# Reading a minibinder's interface with a TipAS domain

The target is a protein containing a TipAS antibiotic-recognition domain, and the sequence here may be just one domain of it. The site is mostly helical, with adjoining loops, and mixes aromatic side chains with charged ones. All structures and outcomes below are computed, and none comes from an experiment.

Target sequence: MSTEERQFTPEEEEYIRGCWDRTITKLVELFDGKTATDDPRALDTLAEHHGWIMEYWPIDFDMYIELGRFYVAFPEPYARFEAFRTGLADYVAEIVEAYARERRPQ

Starting minibinder, 76 residues: MLYERFRQNFDDPNEIDKIVDFFSPESYRNIVEAARKKFGDIEDPDDLKALSVAFVLVIGFGSDRLLRELRRLLRQ

Co-folded model of the target and the binder:
């Protein structure tokens, strides 16, 4: 397997960045609008986020909860969310918990 | 080798292991499997761990800095 085949291509990097930019933009809009963390619009944003992550990493709801907790447990993810808005990391983690409760298949 | 160079991206020398230990064993195995699909088989267990953590930081968190660093490290 060549080195190029084992790396993210520039096109893949742009795609991943775009997905994150859209997700972050929506999360900031929800936060600024004081949208409840169990509001369907907040849950839909995380469903979209979960969905595009699954293109690369097939995670279920329990693993997705771990990812949300990861955002508040480690300094780099926490700082990145805080750079957009103070309290955003905790807000996102709370939406993740509501998403797993409300949208988990039975 | 790749492990040590990747570890230098963190102020905490134990950050990679803390991230691994944070996820359940099932979740970490899933991360490793996804990393293998993307980066191929990696024989050195420390390098596999480093690439698996880099994968989750890029995909799961969206670190542009670590995405660029990962590209640099894989060229070696």
């Amino acid at each position: 397997m060549s080195t190029e085949e084992r790396q993210f291509t520039p096109e893949e990097e742009e795609y991943i960045r775009g997905c994150w930019d859209r997700t972050i933009t929506k999360l900031v809009e929800l936060f600024d609008g004081k949208t409840a963390t169990d509001d369907p619009r907040a849950l839909d944003t995380l469903a979209e986020h979960h969905g595009w992550i699954m293109e690369y990493w097939p995670i279920d709801f329990d693993m997705y909860i771990e990812l949300g907790r990861f955002y508040v447990a480690f300094p780099e993810p926490y700082a990145r969310f805080e750079a957009f808005r103070t309290g955003l990391a905790d807000y996102v983690a709370e939406i993740v918990e509501a998403y797993a409760r409300e949208r988990r298949p039975q | 080798m790749l492990y040590e160079r990747f570890r230098q991206n963190f102020d905490d020398p134990n950050e990679i292991d803390k991230i691994v230990d944070f996820f359940s064993p099932e979740s970490y195995r899933n991360i490793v499997e996804a990393a293998r699909k993307k980066f191929g088989d990696i024989e050195d267990p420390d390098d596999l761990k480093a690439l698996s953590v880099a994968f989750v930081l890029v995909i799961g968190f969206g670190s542009d800095r670590l995405l660029r660093e990962l590209r640099r490290l894989l060229r070696q």

At the outset, the binder's second helix lies against target Phe70 and Phe74, and its third crosses target Trp57 and Met63. Its fourth stretches from target Phe8 to Arg80, and its fifth adds salt bridges. Substitutions are always in the binder, and each mutant is compared with the working design, the best one so far.

## I31P

Would ordering I31P give us a better binder than we have now?

Prediction: No, a worse one, so we keep Ile31. In the third helix, isoleucine rests on target Trp57. Proline keeps that contact and adds target Met63, but binder Ile59 loses its backbone hydrogen bond to target Trp20. Proline lacks the amide hydrogen a helix needs, so backbone strain is a plausible cause.

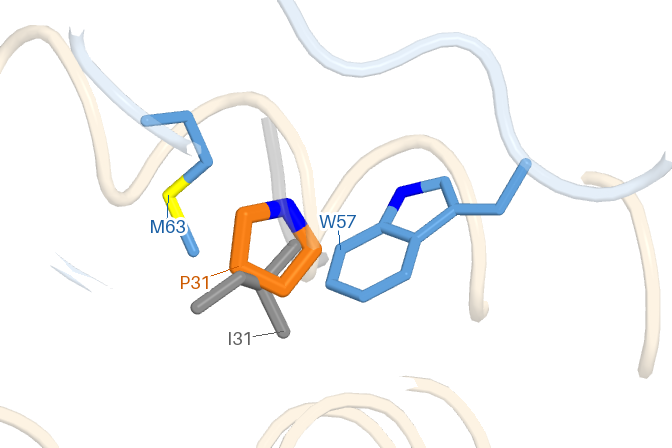
I31P beside target Trp57 and Met63, with the old side chain gray, the new one orange and target residues blue. Dashes in these pictures mark polar contacts in a single prediction; a bond that most other predictions lack is treated as absent in the text.

## F22L/V56F/L74M

True or false: with F22L/V56F/L74M, the binder no longer holds the target as well as the working design does.

Prediction: True, it binds less well and is set aside. Binder Phe22 covers target Arg69, Phe70, Ala73 and Phe74, whereas leucine reaches only the phenylalanines. Binder Phe56 adds target Leu67 and Phe70, but its neighbor Phe55 leaves target Trp57. Binder Met74 meets target Gln7 as leucine did. Reduced coverage at 22 or crowding at 56 could be responsible.

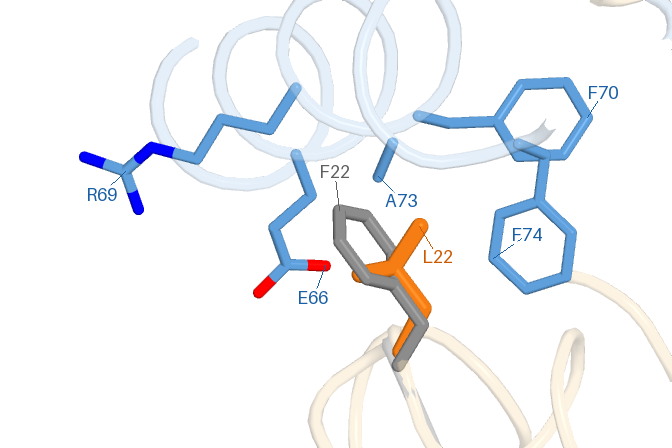
F22L with target Arg69, Phe70, Ala73 and Phe74.

## Q8K/E26K/D64S

Is the effect of Q8K/E26K/D64S on affinity enhancing, neutral or detrimental?

Prediction: Neutral, and the working design stays. Binder position 8 has no lasting contact either way. Binder Lys26 trades packing on target Met63 for a salt bridge to target Asp60, while binder Ser64 gives up the aspartate's bridge to target Arg17. These changes may cancel, or each may matter little.

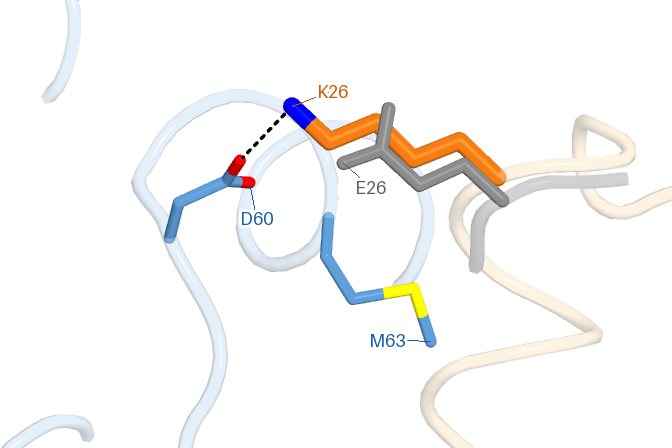
E26K with target Asp60 and Met63.

## I16V

Would the I16V mutant be preferred over the working design for engaging the target?

Prediction: No; neither binds better, so Ile16 remains. This second-helix position makes no persistent target contact with either side chain, and removing a methyl group leaves the contacts unchanged.

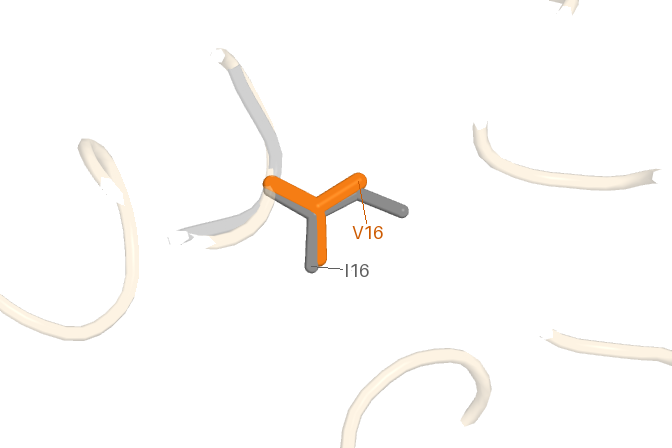
I16V, with no target residue near enough to draw.

## K18R

Would K18R buy us a better binder?

Prediction: No, an equivalent one, and we keep Lys18. Lysine and arginine both lie against target Phe74. Each offers the ring a long aliphatic stem, which probably makes them interchangeable here.

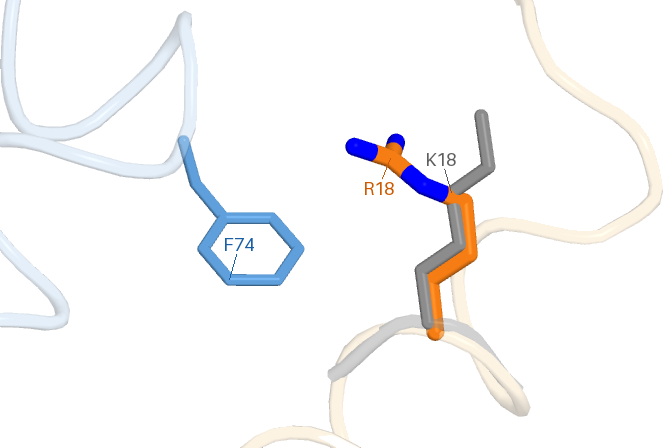
K18R beside target Phe74.

## E26Q

True or false: E26Q weakens the binder's hold on the target.

Prediction: False; it binds about as well, and Glu26 stays. Glutamine preserves glutamate's shape and its contact with target Met63 while removing the charge. That charge seems to matter little at this third-helix position.

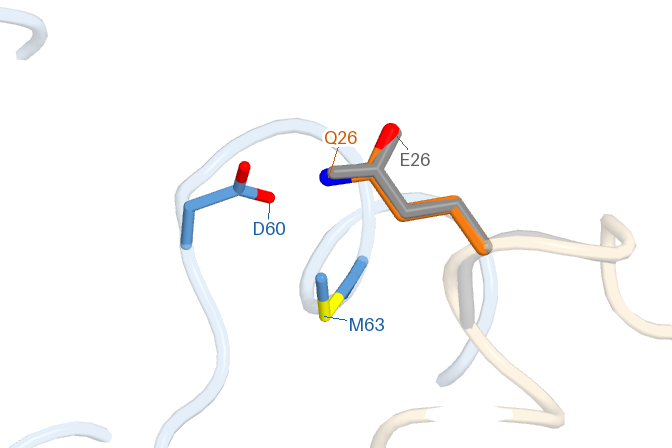
E26Q with target Asp60 and Met63.

## K18R/E26K/K38R

How should we classify K18R/E26K/K38R: enhancing, neutral or detrimental?

Prediction: Neutral, so none is adopted. Binder Arg18 still meets target Phe74. Binder Arg38 reproduces the lysine's contacts with the target: a hydrogen bond to the Gln7 backbone, packing on Phe8 and a salt bridge to Glu12. Binder Lys26 pairs with target Asp60 while keeping Met63, yet the extra bridge brings no evident gain, perhaps because water competes well for these charges.

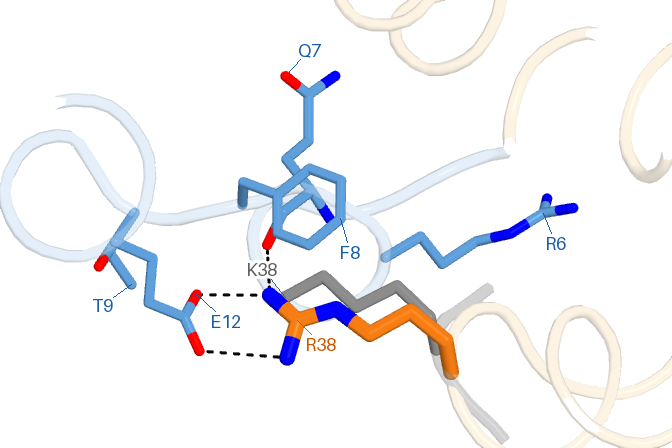
K38R with target Gln7, Phe8 and Glu12.

## E15F/F39D/V58D

Would we choose E15F/F39D/V58D over the working design?

Prediction: Yes, it binds better and becomes the working design. Binder Phe15 extends the contact with target Phe74 to Pro75. Binder Asp39 abandons the phenylalanine's packing on target Arg6 and Phe8, and Asp58, like the valine before it, only grazes the target.

The binder also shifts, bringing its Phe10 onto target Glu76 and its Ser27 and Ile31 onto target Met63. The new placement may explain the gain, but no single substitution can take the credit.

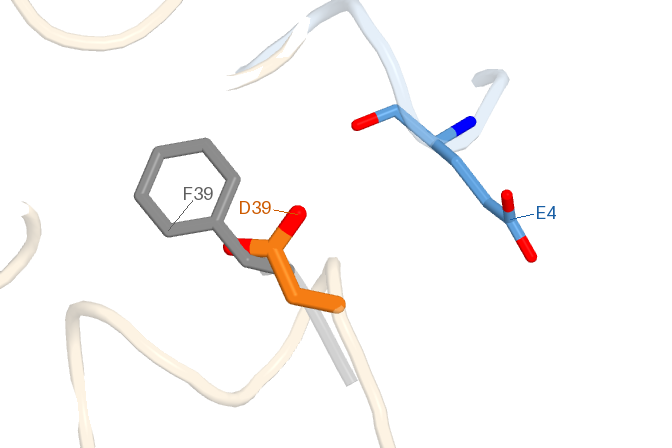
F39D near target Glu4, with the old binder laid onto the new pose.

## K38R/D39F/D58Y

Would ordering K38R/D39F/D58Y improve on what we have?

Prediction: No, it gives a worse binder and is dropped. Binder Arg38 engages target Gln7, Phe8 and Glu12, where lysine had only a glancing contact. Binder Tyr58 settles against target Phe8 and Ile16, while Phe39 merely brushes the target.

The pose moves again: binder Ala34 leaves target Trp57, binder Ser27 and Ile31 leave target Met63, and binder Glu26 nears the like charge of target Asp60. These costs may outweigh the new contacts.

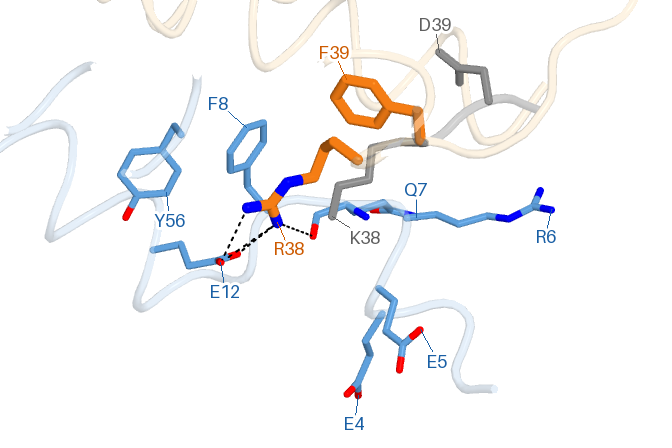
K38R/D39F with target Arg6, Gln7, Phe8 and Glu12.

## D39F/L57Y/D58Y

True or false: with D39F/L57Y/D58Y, the binder falls behind the working design.

Prediction: False; it binds better, and we carry it forward. As the pose shifts, binder Phe39 and Tyr58 both meet target Phe8, and Tyr58 also reaches target Ile16, surfaces better suited to rings than to aspartates. At binder position 57, leucine's contacts with target Phe70 and Pro77 give way to a tyrosine that lies against target Glu76 and hydrogen-bonds to it.

The previous mutant shares D39F/D58Y, so Tyr57 is a plausible contributor. However, the two also differ at position 38, so its effect is not isolated.

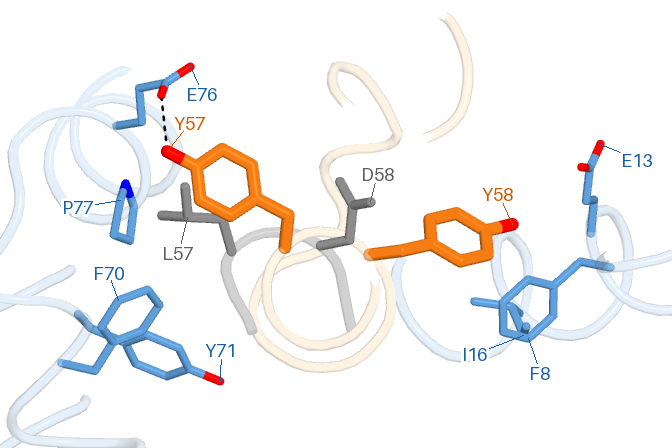
L57Y/D58Y with target Phe8, Ile16, Phe70 and Glu76.

## G40E/F55T/I59M

Does G40E/F55T/I59M enhance affinity, leave it alone or reduce it?

Prediction: It is strongly detrimental, and the working design stands. Binder Phe55 nestles among target Phe8, Tyr56 and Trp57, and the small, polar threonine holds none of them. Binder Met59 keeps most of isoleucine's partners, exchanging target Ile53 for Ile16, while binder Glu40 finds no stable partner. Losing the ring at 55 is the likeliest cause, though the other substitutions may contribute.

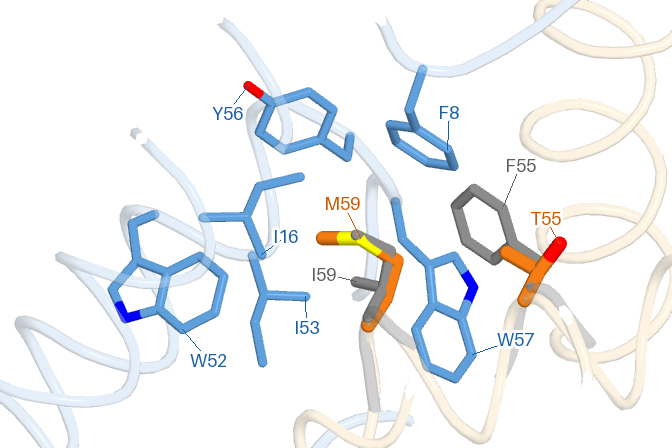
I59M/F55T with target Phe8, Ile16, Ile53, Tyr56 and Trp57.

## S27N/F61V/G62Q

Would S27N/F61V/G62Q be preferred for engaging the target?

Prediction: No, the working design binds far better and stays. Binder Phe61 packs among target Phe70, Tyr71, Glu76, Pro77 and Arg80; valine packs only against Pro77. Binder Gln62 puts a side chain against target Ile16 and Trp20, where glycine had none. Binder Asn27 keeps the hydrogen bond to target Glu66, but binder Ser24 loses its side-chain bond there. An underfilled pocket at 61 is a reasonable suspect.

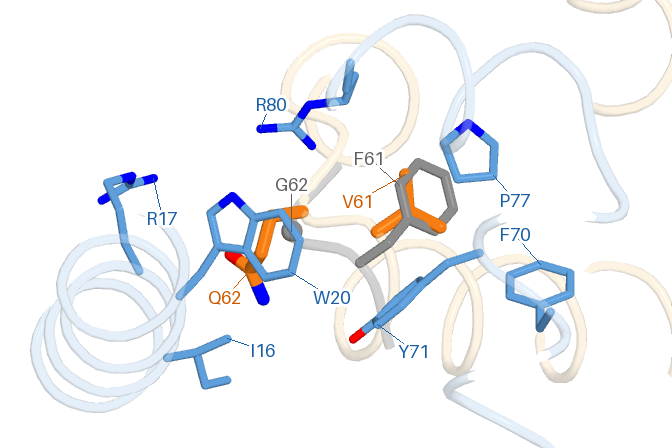
F61V/G62Q with target Ile16, Trp20, Phe70, Tyr71, Pro77 and Arg80.

## A34L/G60V/G62I

Would A34L/G60V/G62I give us a better binder?

Prediction: No, a much worse one, which we discard. Binder Leu34 adds target Pro58 to alanine's contact with Trp57, but binder Asn30 loses its hydrogen bonds to both. Binder Val60 presses on target Leu67 and Tyr71 and forfeits glycine's backbone bond to Tyr71. Binder Ile62 occupies target surface that binder Phe61 covers in the working design. The added bulk probably disrupts a close fit.

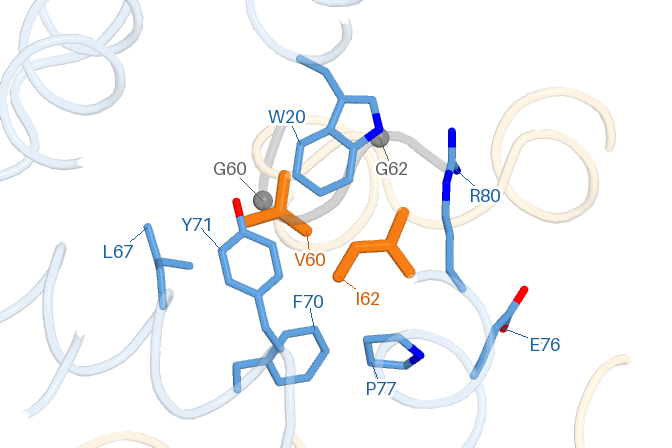
G62I/G60V with target Leu67, Phe70, Tyr71, Glu76 and Pro77.

## A34I/Y57R/Y58K

True or false: A34I/Y57R/Y58K binds less well than the working design.

Prediction: True, by a wide margin, so the tyrosines and alanine stay. Binder Arg57 forms a salt bridge with target Glu76, but binder Arg65 loses its own. Binder Lys58 pairs with target Glu13 and keeps target Phe8 while letting go of Ile16. Binder Ile34 meets target Pro58 instead of Trp57. The new charge pairs apparently cannot repay the lost packing.

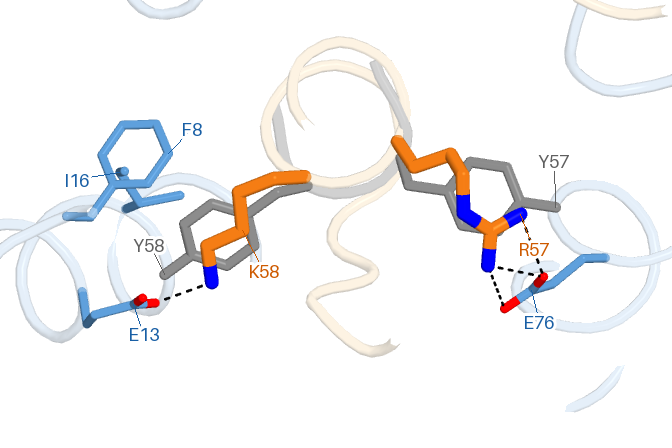
Y58K/Y57R with target Phe8, Glu13, Ile16 and Glu76.

## F61W

Is F61W enhancing, neutral or detrimental for affinity?

Prediction: Detrimental, so Phe61 remains. At the end of the fourth helix, tryptophan touches the same target residues as phenylalanine and keeps the backbone hydrogen bond to target Arg80. The contacts do not explain the decline, though the larger ring may fit less comfortably.

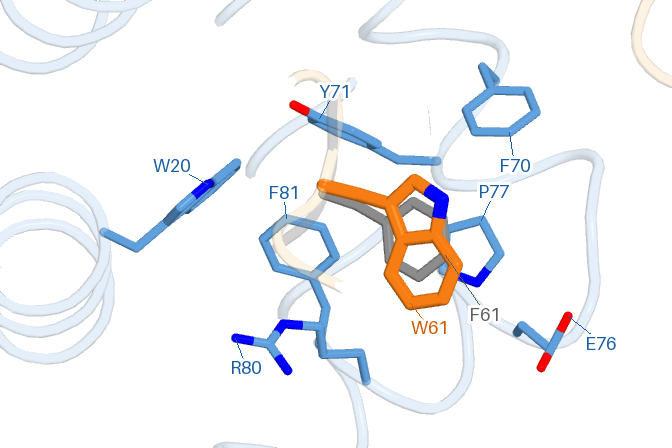
F61W among target Phe70, Tyr71, Glu76, Pro77 and Arg80.

## N30S

Would we favor N30S over the working design?

Prediction: No; neither binds better, and we keep Asn30. The shorter serine still hydrogen-bonds to target Trp57 and touches target Met63, but loses the bond to the target's Pro58 backbone. That bond appears dispensable.

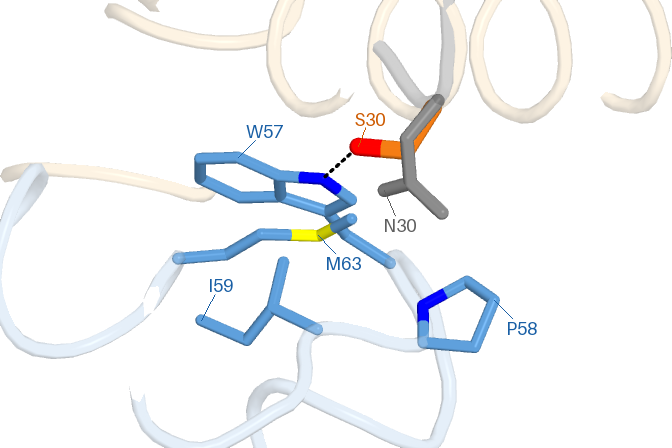
N30S with target Trp57, Pro58 and Met63.

## F15E

Would ordering F15E give us a better binder than we have now?

Prediction: Yes, a better one, and it becomes the working design. In this pose, binder Phe15 only skims target Phe74 and Glu76. Glutamate packs against target Phe74, and binder Lys18 rejoins that ring. A long polar side chain may suit this edge better than a poorly buried aromatic one. Phe15 arrived in a successful mutant, yet in the present setting the design does better without it.

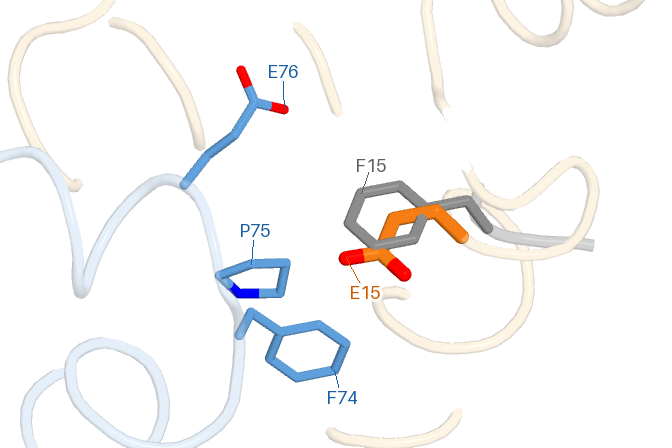
F15E with target Phe74, Pro75 and Glu76.

## F22I/N30Y/G60L

True or false: F22I/N30Y/G60L loosens the binder's hold.

Prediction: True, it binds far less well and is not kept. Binder Ile22 gains a backbone hydrogen bond to target Arg69 but loses target Ala73. Binder Tyr30 gives up asparagine's hydrogen bonds to target Trp57 and Pro58. Binder Leu60 keeps the backbone bond to target Tyr71 but pushes against target Ile53, Trp57 and Leu67. Crowding at 60 would fit both this mutant and the one containing G60V, though neither tests it alone.

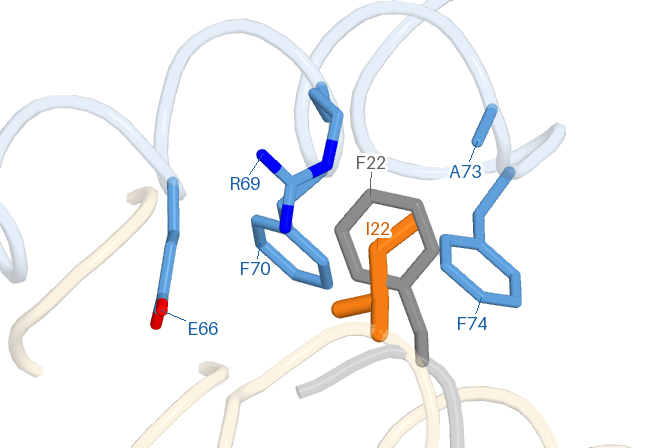
F22I with target Arg69, Phe70, Ala73 and Phe74.

## F61M

How should we classify F61M: enhancing, neutral or detrimental?

Prediction: Neutral, and Phe61 stays. Methionine loses target Tyr71 but retains target Phe70, Glu76, Pro77 and Arg80, including the backbone hydrogen bond. Taken with the valine and tryptophan mutants, this suggests that size and fit matter more here than aromaticity.

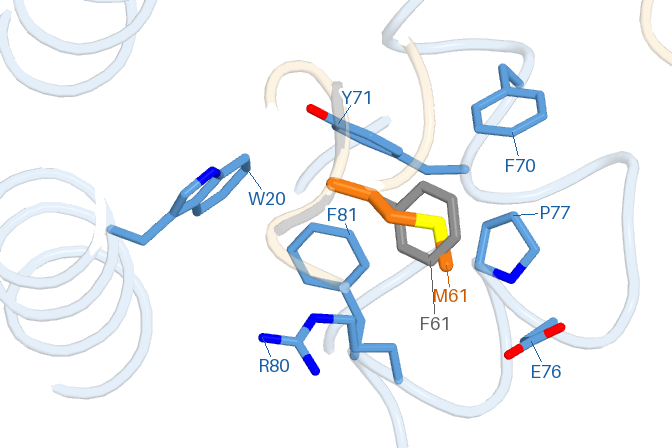
F61M among target Phe70, Tyr71, Glu76, Pro77 and Arg80.

## The resulting design

The best design overall is the one reached with F15E: MLYERFRQNFDDPNEIDKIVDFFSPESYRNIVEAARKKFGDIEDPDDLKALSVAFVYYIGFGSDRLLRELRRLLRQ

It is predicted to bind far better than the start, with a confidently modelled interface. Binder positions 15 and 39 have returned to their original residues, so the net change is just L57Y/V58Y.

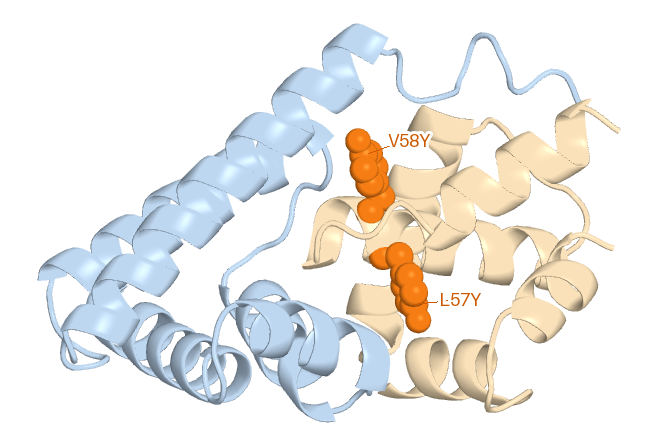
The final complex, with the target pale blue, the binder pale orange and side chains that differ from the start shown as orange spheres.

## What this target wants from a binder

The predictions favor a fourth helix rich in well-fitted hydrophobic side chains. Binder Phe55, Tyr58 and Ile59, joined by Phe39, gather around target Phe8 and its neighbors, while binder Tyr57 offers target Glu76 both a ring and a hydrogen bond. Binder position 61 suits phenylalanine or methionine. Glycines at 60 and 62 seem to let the backbone approach target Tyr71 and Arg80, and a small Ala34 sits close to target Trp57.

Elsewhere, the models favor keeping binder Phe22 across target Phe70 and Phe74, with glutamate rather than phenylalanine at 15, and the binder's serines at 24 and 27 hydrogen-bonded to target Glu66. Binder positions 16, 18, 26 and 30 tolerate modest changes without predicted gain.

The predictions argue against proline at 31 and tryptophan at 61. With less certainty, because these substitutions come in groups, they also disfavor shrinking 22, 55 or 61, enlarging 34, 60 or 62, and exchanging the tyrosines for positive charges. Extra contacts or salt bridges alone do not reliably improve predicted binding.